# Changes to a minibinder against a Streptomyces uridine kinase family protein

Target, a uridine kinase family protein from Streptomyces: MLHLDDLACHRDLFGWTGRLRAQVLEPLGRGTDAHYAPYDWRTCRYGPPRPLPVAPVVLVEGVGAGRRAVRPSLACLLWTDLPAEESWARGRARDGAEQREFWDGWVAAERAHFAADPSRPHAHALVRQLAQGYEVLPGPSAPSATGPSSP

Starting minibinder, 91 residues: MSKEEKIEKALEVLEEESEKRNSKNRSLVKFFISDILALESGKKEKPIKFDSKKFSKIIAVDHRGGGSGELNDEFIKDFEEIVDEYNKPVK

The site centered on target strands Val57–Glu61 and Cys76–Thr80. In the starting design, binder strand Lys57–Asp62 lay between them, hydrogen-bonded to both backbones. The following binder loop reached target Ser87 and Glu110, while the binder's third helix covered a largely hydrophobic surface including target Leu59, Leu78 and Tyr134. All structures and binding outcomes here were computed, not measured.

## 1. Lys57Leu

Binder Lys57 formed backbone hydrogen bonds with target Pro56 and Val58 and touched Ala75. In the modelled complex, the Lys57Leu candidate bound about as favorably as the starting design, which was retained.

Leucine kept those contacts, although the pose shifted. Backbone pairing, which either residue can supply, probably mattered more here than charge.

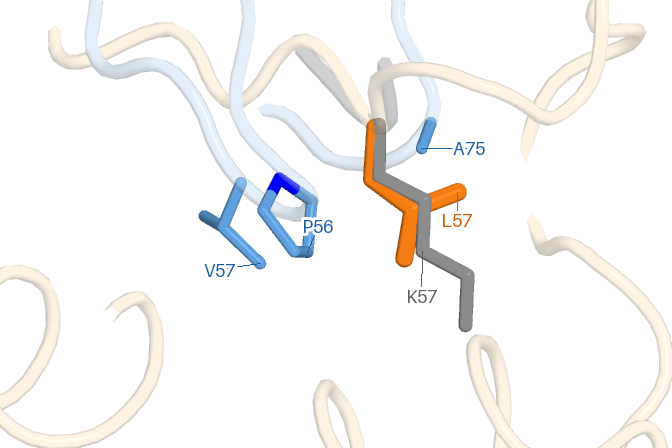
Lys57Leu beside target Pro56, Val57 and Ala75, with the old side chain gray, the new one orange and target residues blue. Here and below, any dashes link polar atoms that lie close in one sampled model; a bond that most other predictions lack is treated as absent in the text.

## 2. Gly65Val

Binder Gly65, in the loop after the strand, hydrogen-bonded through its backbone to target Ser87 and Glu110. For Gly65Val, the predicted binding verdict was neutral, and the change was not kept.

Valine preserved those bonds and reached target Val63, Trp103 and Trp106. The pose shifted and binder Phe50 left target Val54 and Ala55, so losses elsewhere may have offset the added hydrophobic contact.

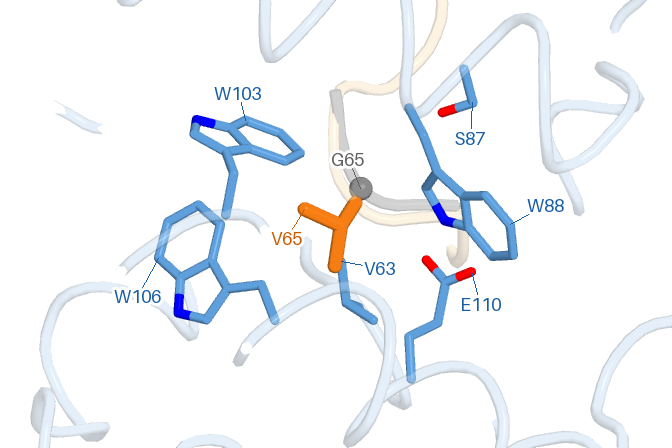
Gly65Val among target Val63, Ser87, Trp103, Trp106 and Glu110.

## 3. Ile76His

Binder Ile76, in the third helix, rested against target Met1 and Glu61. Ile76His left predicted affinity about the same and was not adopted.

Histidine touched the same partners, suggesting that this position did not strictly need an aliphatic side chain.

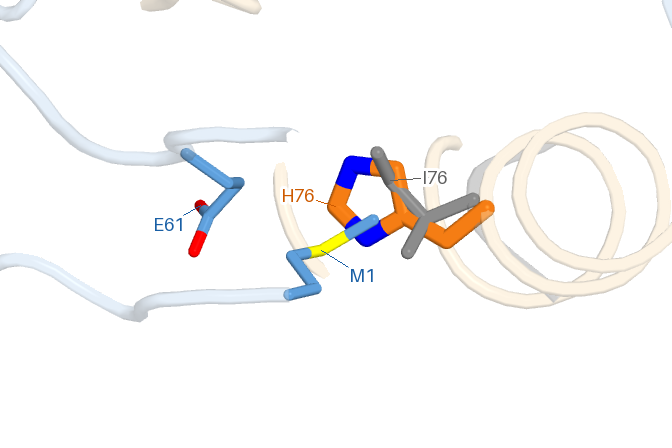
Ile76His beside target Met1 and Glu61.

## 4. Lys24Ser

Binder Lys24, in the second helix, had no consistent target contact. The Lys24Ser form was predicted to perform better than the starting design and became the best design so far.

Serine lay against target Tyr134 and hydrogen-bonded to its backbone. Nearby, binder Ser27 bonded to the backbone of target Val136, while binder Leu28 and Phe31 met target Val136 and Leu78, respectively. A short polar side chain probably let the helix settle against this target strand.

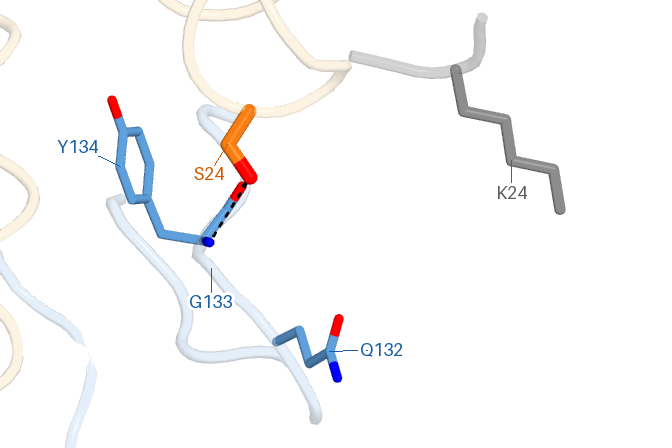
Lys24Ser near target Gln132, Gly133 and Tyr134, with the old binder laid onto the new pose.

## 5. Ser56Asn

Binder Ser56, just before the strand, hydrogen-bonded to the backbones of target Leu28 and Ala55. With Ser56Asn, the binder was expected to bind less strongly, so serine stayed.

Asparagine instead touched target Pro56 and paired with its backbone, and binder Ser24 and Ser27 lost their hydrogen bonds to the target. The longer amide probably could not reproduce serine's close bonding geometry.

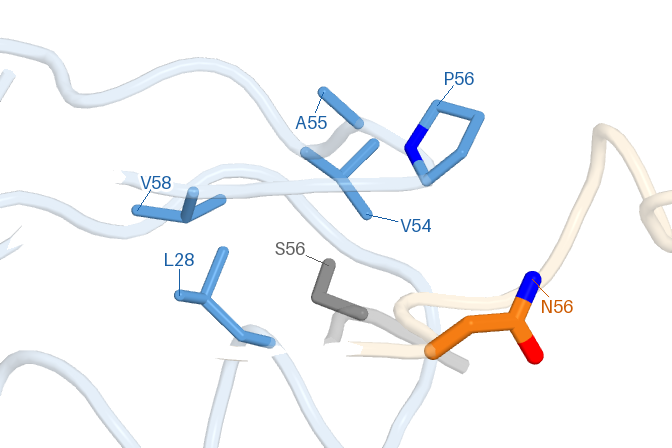
Ser56Asn beside target Leu28, Ala55 and Pro56.

## 6. Arg64Gln

Binder loop residue Arg64 formed a salt bridge with target Glu110 and lay against Trp79, Ala84 and Phe114. The Arg64Gln candidate performed worse in prediction than the best design so far and was dropped.

Glutamine touched all these residues but, being neutral, could not form the salt bridge. That loss plausibly contributed, though the bonds from binder Ser24 and Ser27 also disappeared.

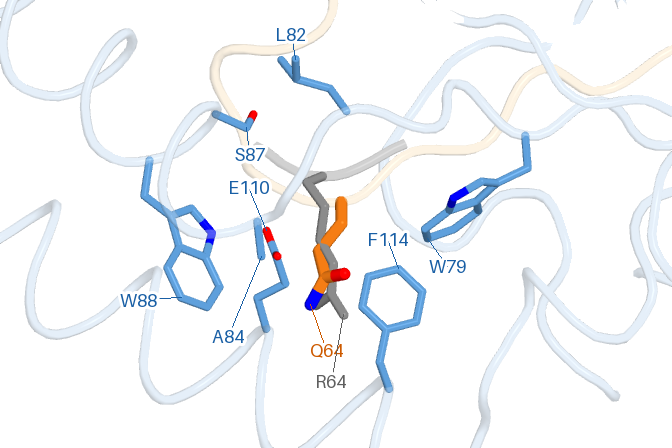
Arg64Gln among target Trp79, Ala84, Glu110 and Phe114.

## 7. Leu28Tyr

Binder Leu28, in the second helix, sat against target Tyr134 and Val136. In the modelled complex, Leu28Tyr bound less favorably than the best design so far and was set aside.

Tyrosine hydrogen-bonded to the backbone of target Pro56, elsewhere in the site, while binder Lys6, Ala10 and Val13 took over leucine's former partners. This rearrangement suggested that the larger, more polar ring did not fit where leucine had.

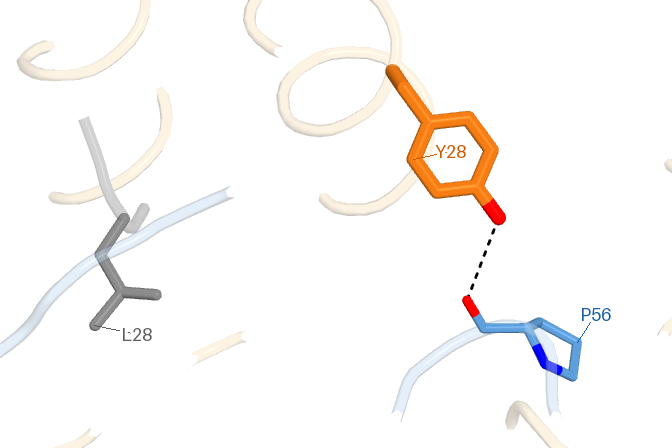
Leu28Tyr near target Pro56, with the old binder laid onto the new pose.

## 8. Phe75Trp

Binder Phe75, in the third helix, nestled against target Leu78, Val127 and Tyr134. For Phe75Trp, the computed binding verdict was unfavorable, and phenylalanine stayed.

Tryptophan kept the same partners, but binder Ser27, Phe31 and Glu74 lost their respective interactions with target Val136, Leu78 and Tyr134. The bigger ring may have crowded the surface shared by the binder's second and third helices.

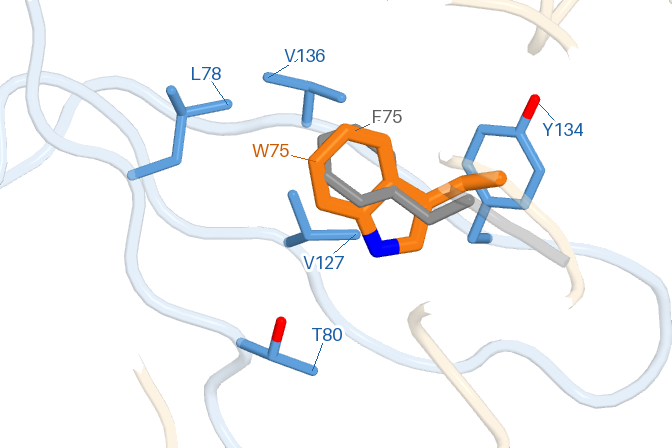
Phe75Trp among target Leu78, Val127, Tyr134 and Val136.

## 9. Ser27Lys

Binder Ser27, in the second helix, hydrogen-bonded to the backbone of target Val136. Ser27Lys compromised predicted affinity and was not kept.

Lysine found no lasting partner, the pose shifted, and binder Ser24 left target Tyr134. As at binder position 24, a long charged side chain seemed less suited than serine to approaching the target backbone.

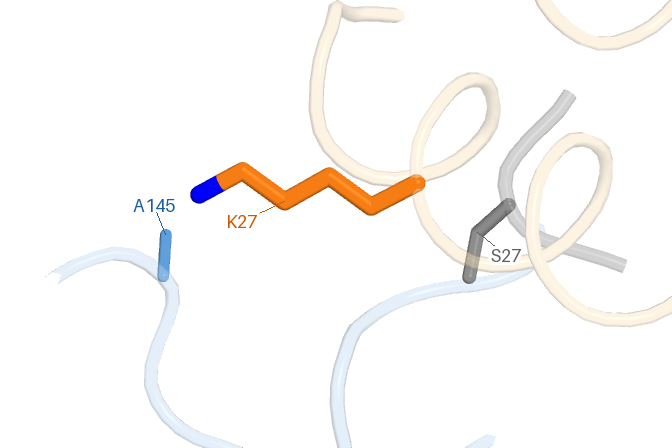
Ser27Lys near target Ala145, with the old binder laid onto the new pose.

## 10. Asp35Arg

Binder Asp35, farther along the second helix, made no persistent target contact. The Asp35Arg form was predicted to perform better than the best design so far and was carried forward together with Lys24Ser.

Arginine hydrogen-bonded to target His124 and the backbone of target Ala75, and lay against Cys76. Binder Leu39 and Ile48 also gained contact with target Ala75 and Leu74, respectively. Arginine's length and hydrogen-bond donors probably bridged a gap that aspartate could not.

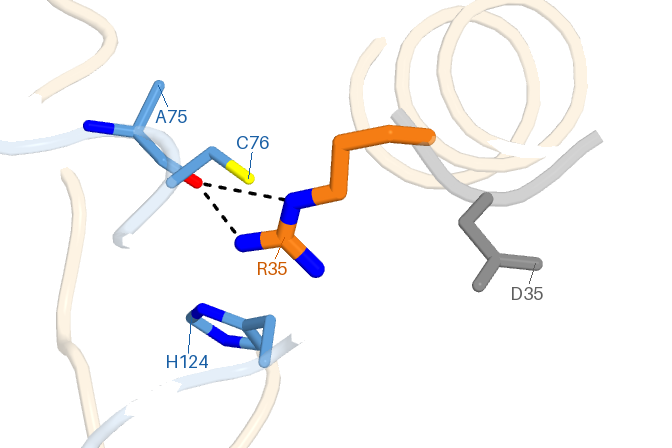
Asp35Arg beside target Ala75, Cys76 and His124.

## 11. Pro47Glu

Binder Pro47, in the loop before the strand, touched target His122 and Ser141. With Pro47Glu, the binder was expected to bind far less strongly, so proline stayed.

Glutamate held no consistent target contact, and binder Ser24 and Ser27 lost their bonds to the target. Proline may have supplied both a compact contact surface and a constraint on the loop's shape.

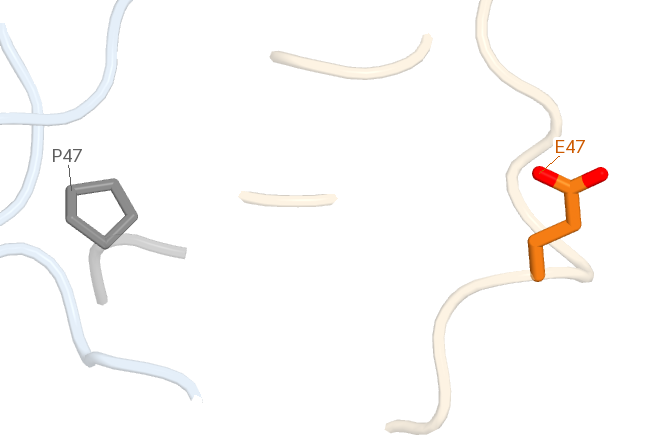
Pro47Glu with the old binder laid onto the new pose and no target residue close enough to draw.

## 12. Ile58Lys

Binder strand residue Ile58 sat among target Leu25, Val60 and Leu74 and paired with the backbone of Ala75. The Ile58Lys candidate performed far worse in prediction than the best design so far and was discarded.

Lysine kept the backbone pairing and touched target Leu25, Leu28 and Leu74, but no longer Val60. Placing a charge in this hydrophobic pocket was probably costly.

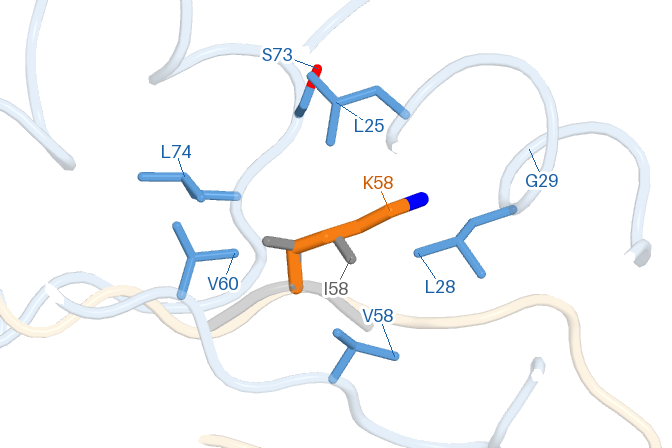
Ile58Lys among target Leu25, Leu28, Val60 and Leu74.

## 13. Ile48Leu

Binder loop residue Ile48 contacted target Leu74, Leu77 and His124. In the modelled complex, Ile48Leu bound about as favorably as the best design so far, which remained unchanged.

Leucine kept target His124 and exchanged the other partners for Cys76. A similarly sized hydrophobic residue apparently served about equally well.

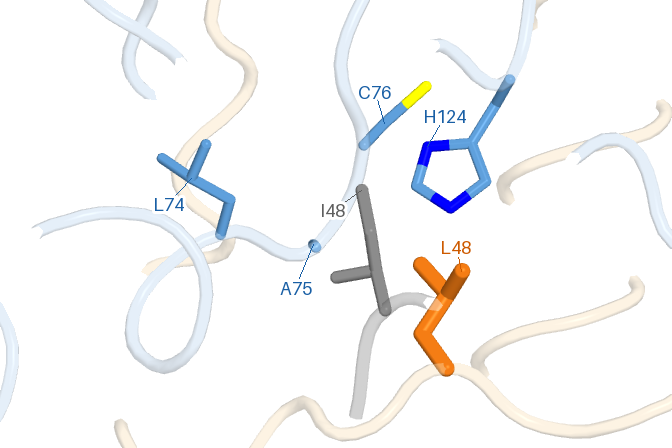
Ile48Leu near target Leu74, Cys76 and His124, with the old binder laid onto the new pose.

## 14. Phe55Arg

Binder loop residue Phe55 paired with the backbone of target Gly29 and covered Gly31, Val54 and Ala55. For Phe55Arg, the predicted binding verdict was strongly unfavorable, and the change was dropped.

Arginine touched only target Gly29, without the backbone bond. Binder Phe50 moved onto target Val54, Ala55 and Pro56, suggesting that the loop rearranged around a nonpolar patch that arginine covered poorly.

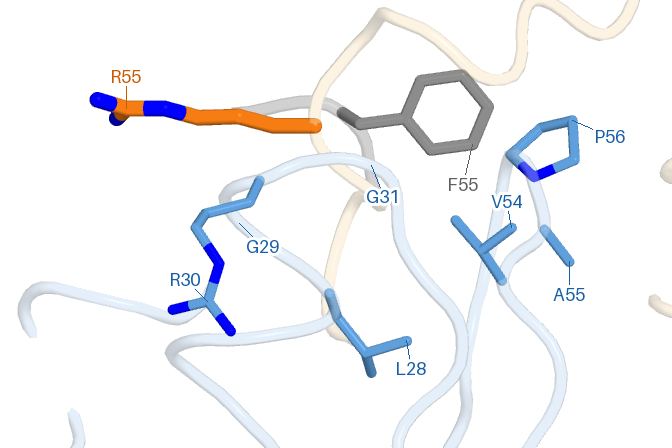
Phe55Arg beside target Gly29, Gly31, Val54 and Ala55.

## 15. Ser24Ala

Binder Ser24 touched target Tyr134 and hydrogen-bonded to its backbone. Ser24Ala greatly compromised predicted affinity, so serine stayed.

Alanine still touched target Tyr134 but lacked the hydrogen bond, and binder Ser27 lost its bond to target Val136. Since serine outperformed both lysine and alanine, its hydroxyl probably mattered beyond its small size.

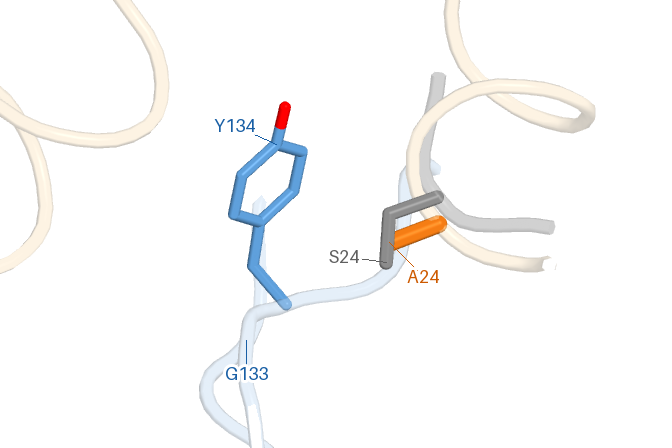
Ser24Ala beside target Gly133 and Tyr134.

## The final design

The best design overall carried Lys24Ser and Asp35Arg. It was predicted to bind far better than the starting design, with a confidently modelled interface.

Final sequence: MSKEEKIEKALEVLEEESEKRNSSNRSLVKFFISRILALESGKKEKPIKFDSKKFSKIIAVDHRGGGSGELNDEFIKDFEEIVDEYNKPVK

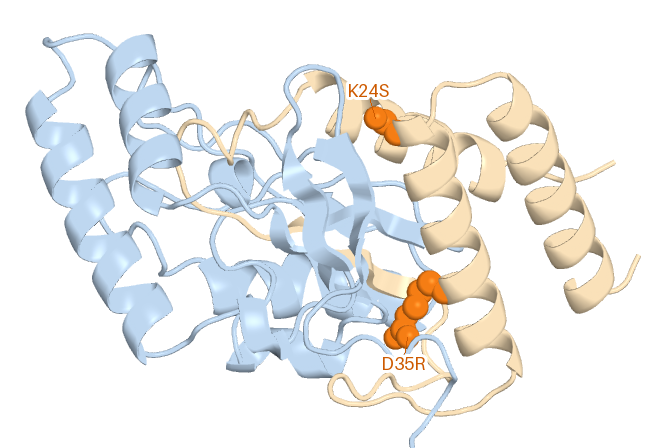
The final complex, with the target pale blue, the binder pale orange and side chains that differ from the start as orange spheres.

## What this target wants from a binder

The predictions favored a binder strand at positions 57–62 paired with both target strands, with hydrophobic Ile58 in the adjoining pocket. In the binder's loops, they favored proline at 47, an aromatic ring at 55, serine at 56 and a positive arginine at 64 facing target Glu110.

The predicted gains came from the binder's second helix, where serine at 24 and arginine at 35 gave previously unengaged positions hydrogen bonds to the target backbone. Binder Ser27 and Leu28 were also preferred. Every candidate that fared worse lost the bond from binder Ser27 to target Val136, even after distant changes, although whether this was a cause or a symptom was unclear.

The changes tried at binder positions 48, 57, 65 and 76 were tolerated without gain. The predictions disfavored larger rings at 28 and 75, the charged replacements at 27, 47, 55 and 58, loss of the hydroxyl at 24 or 56, and loss of the charge at 64.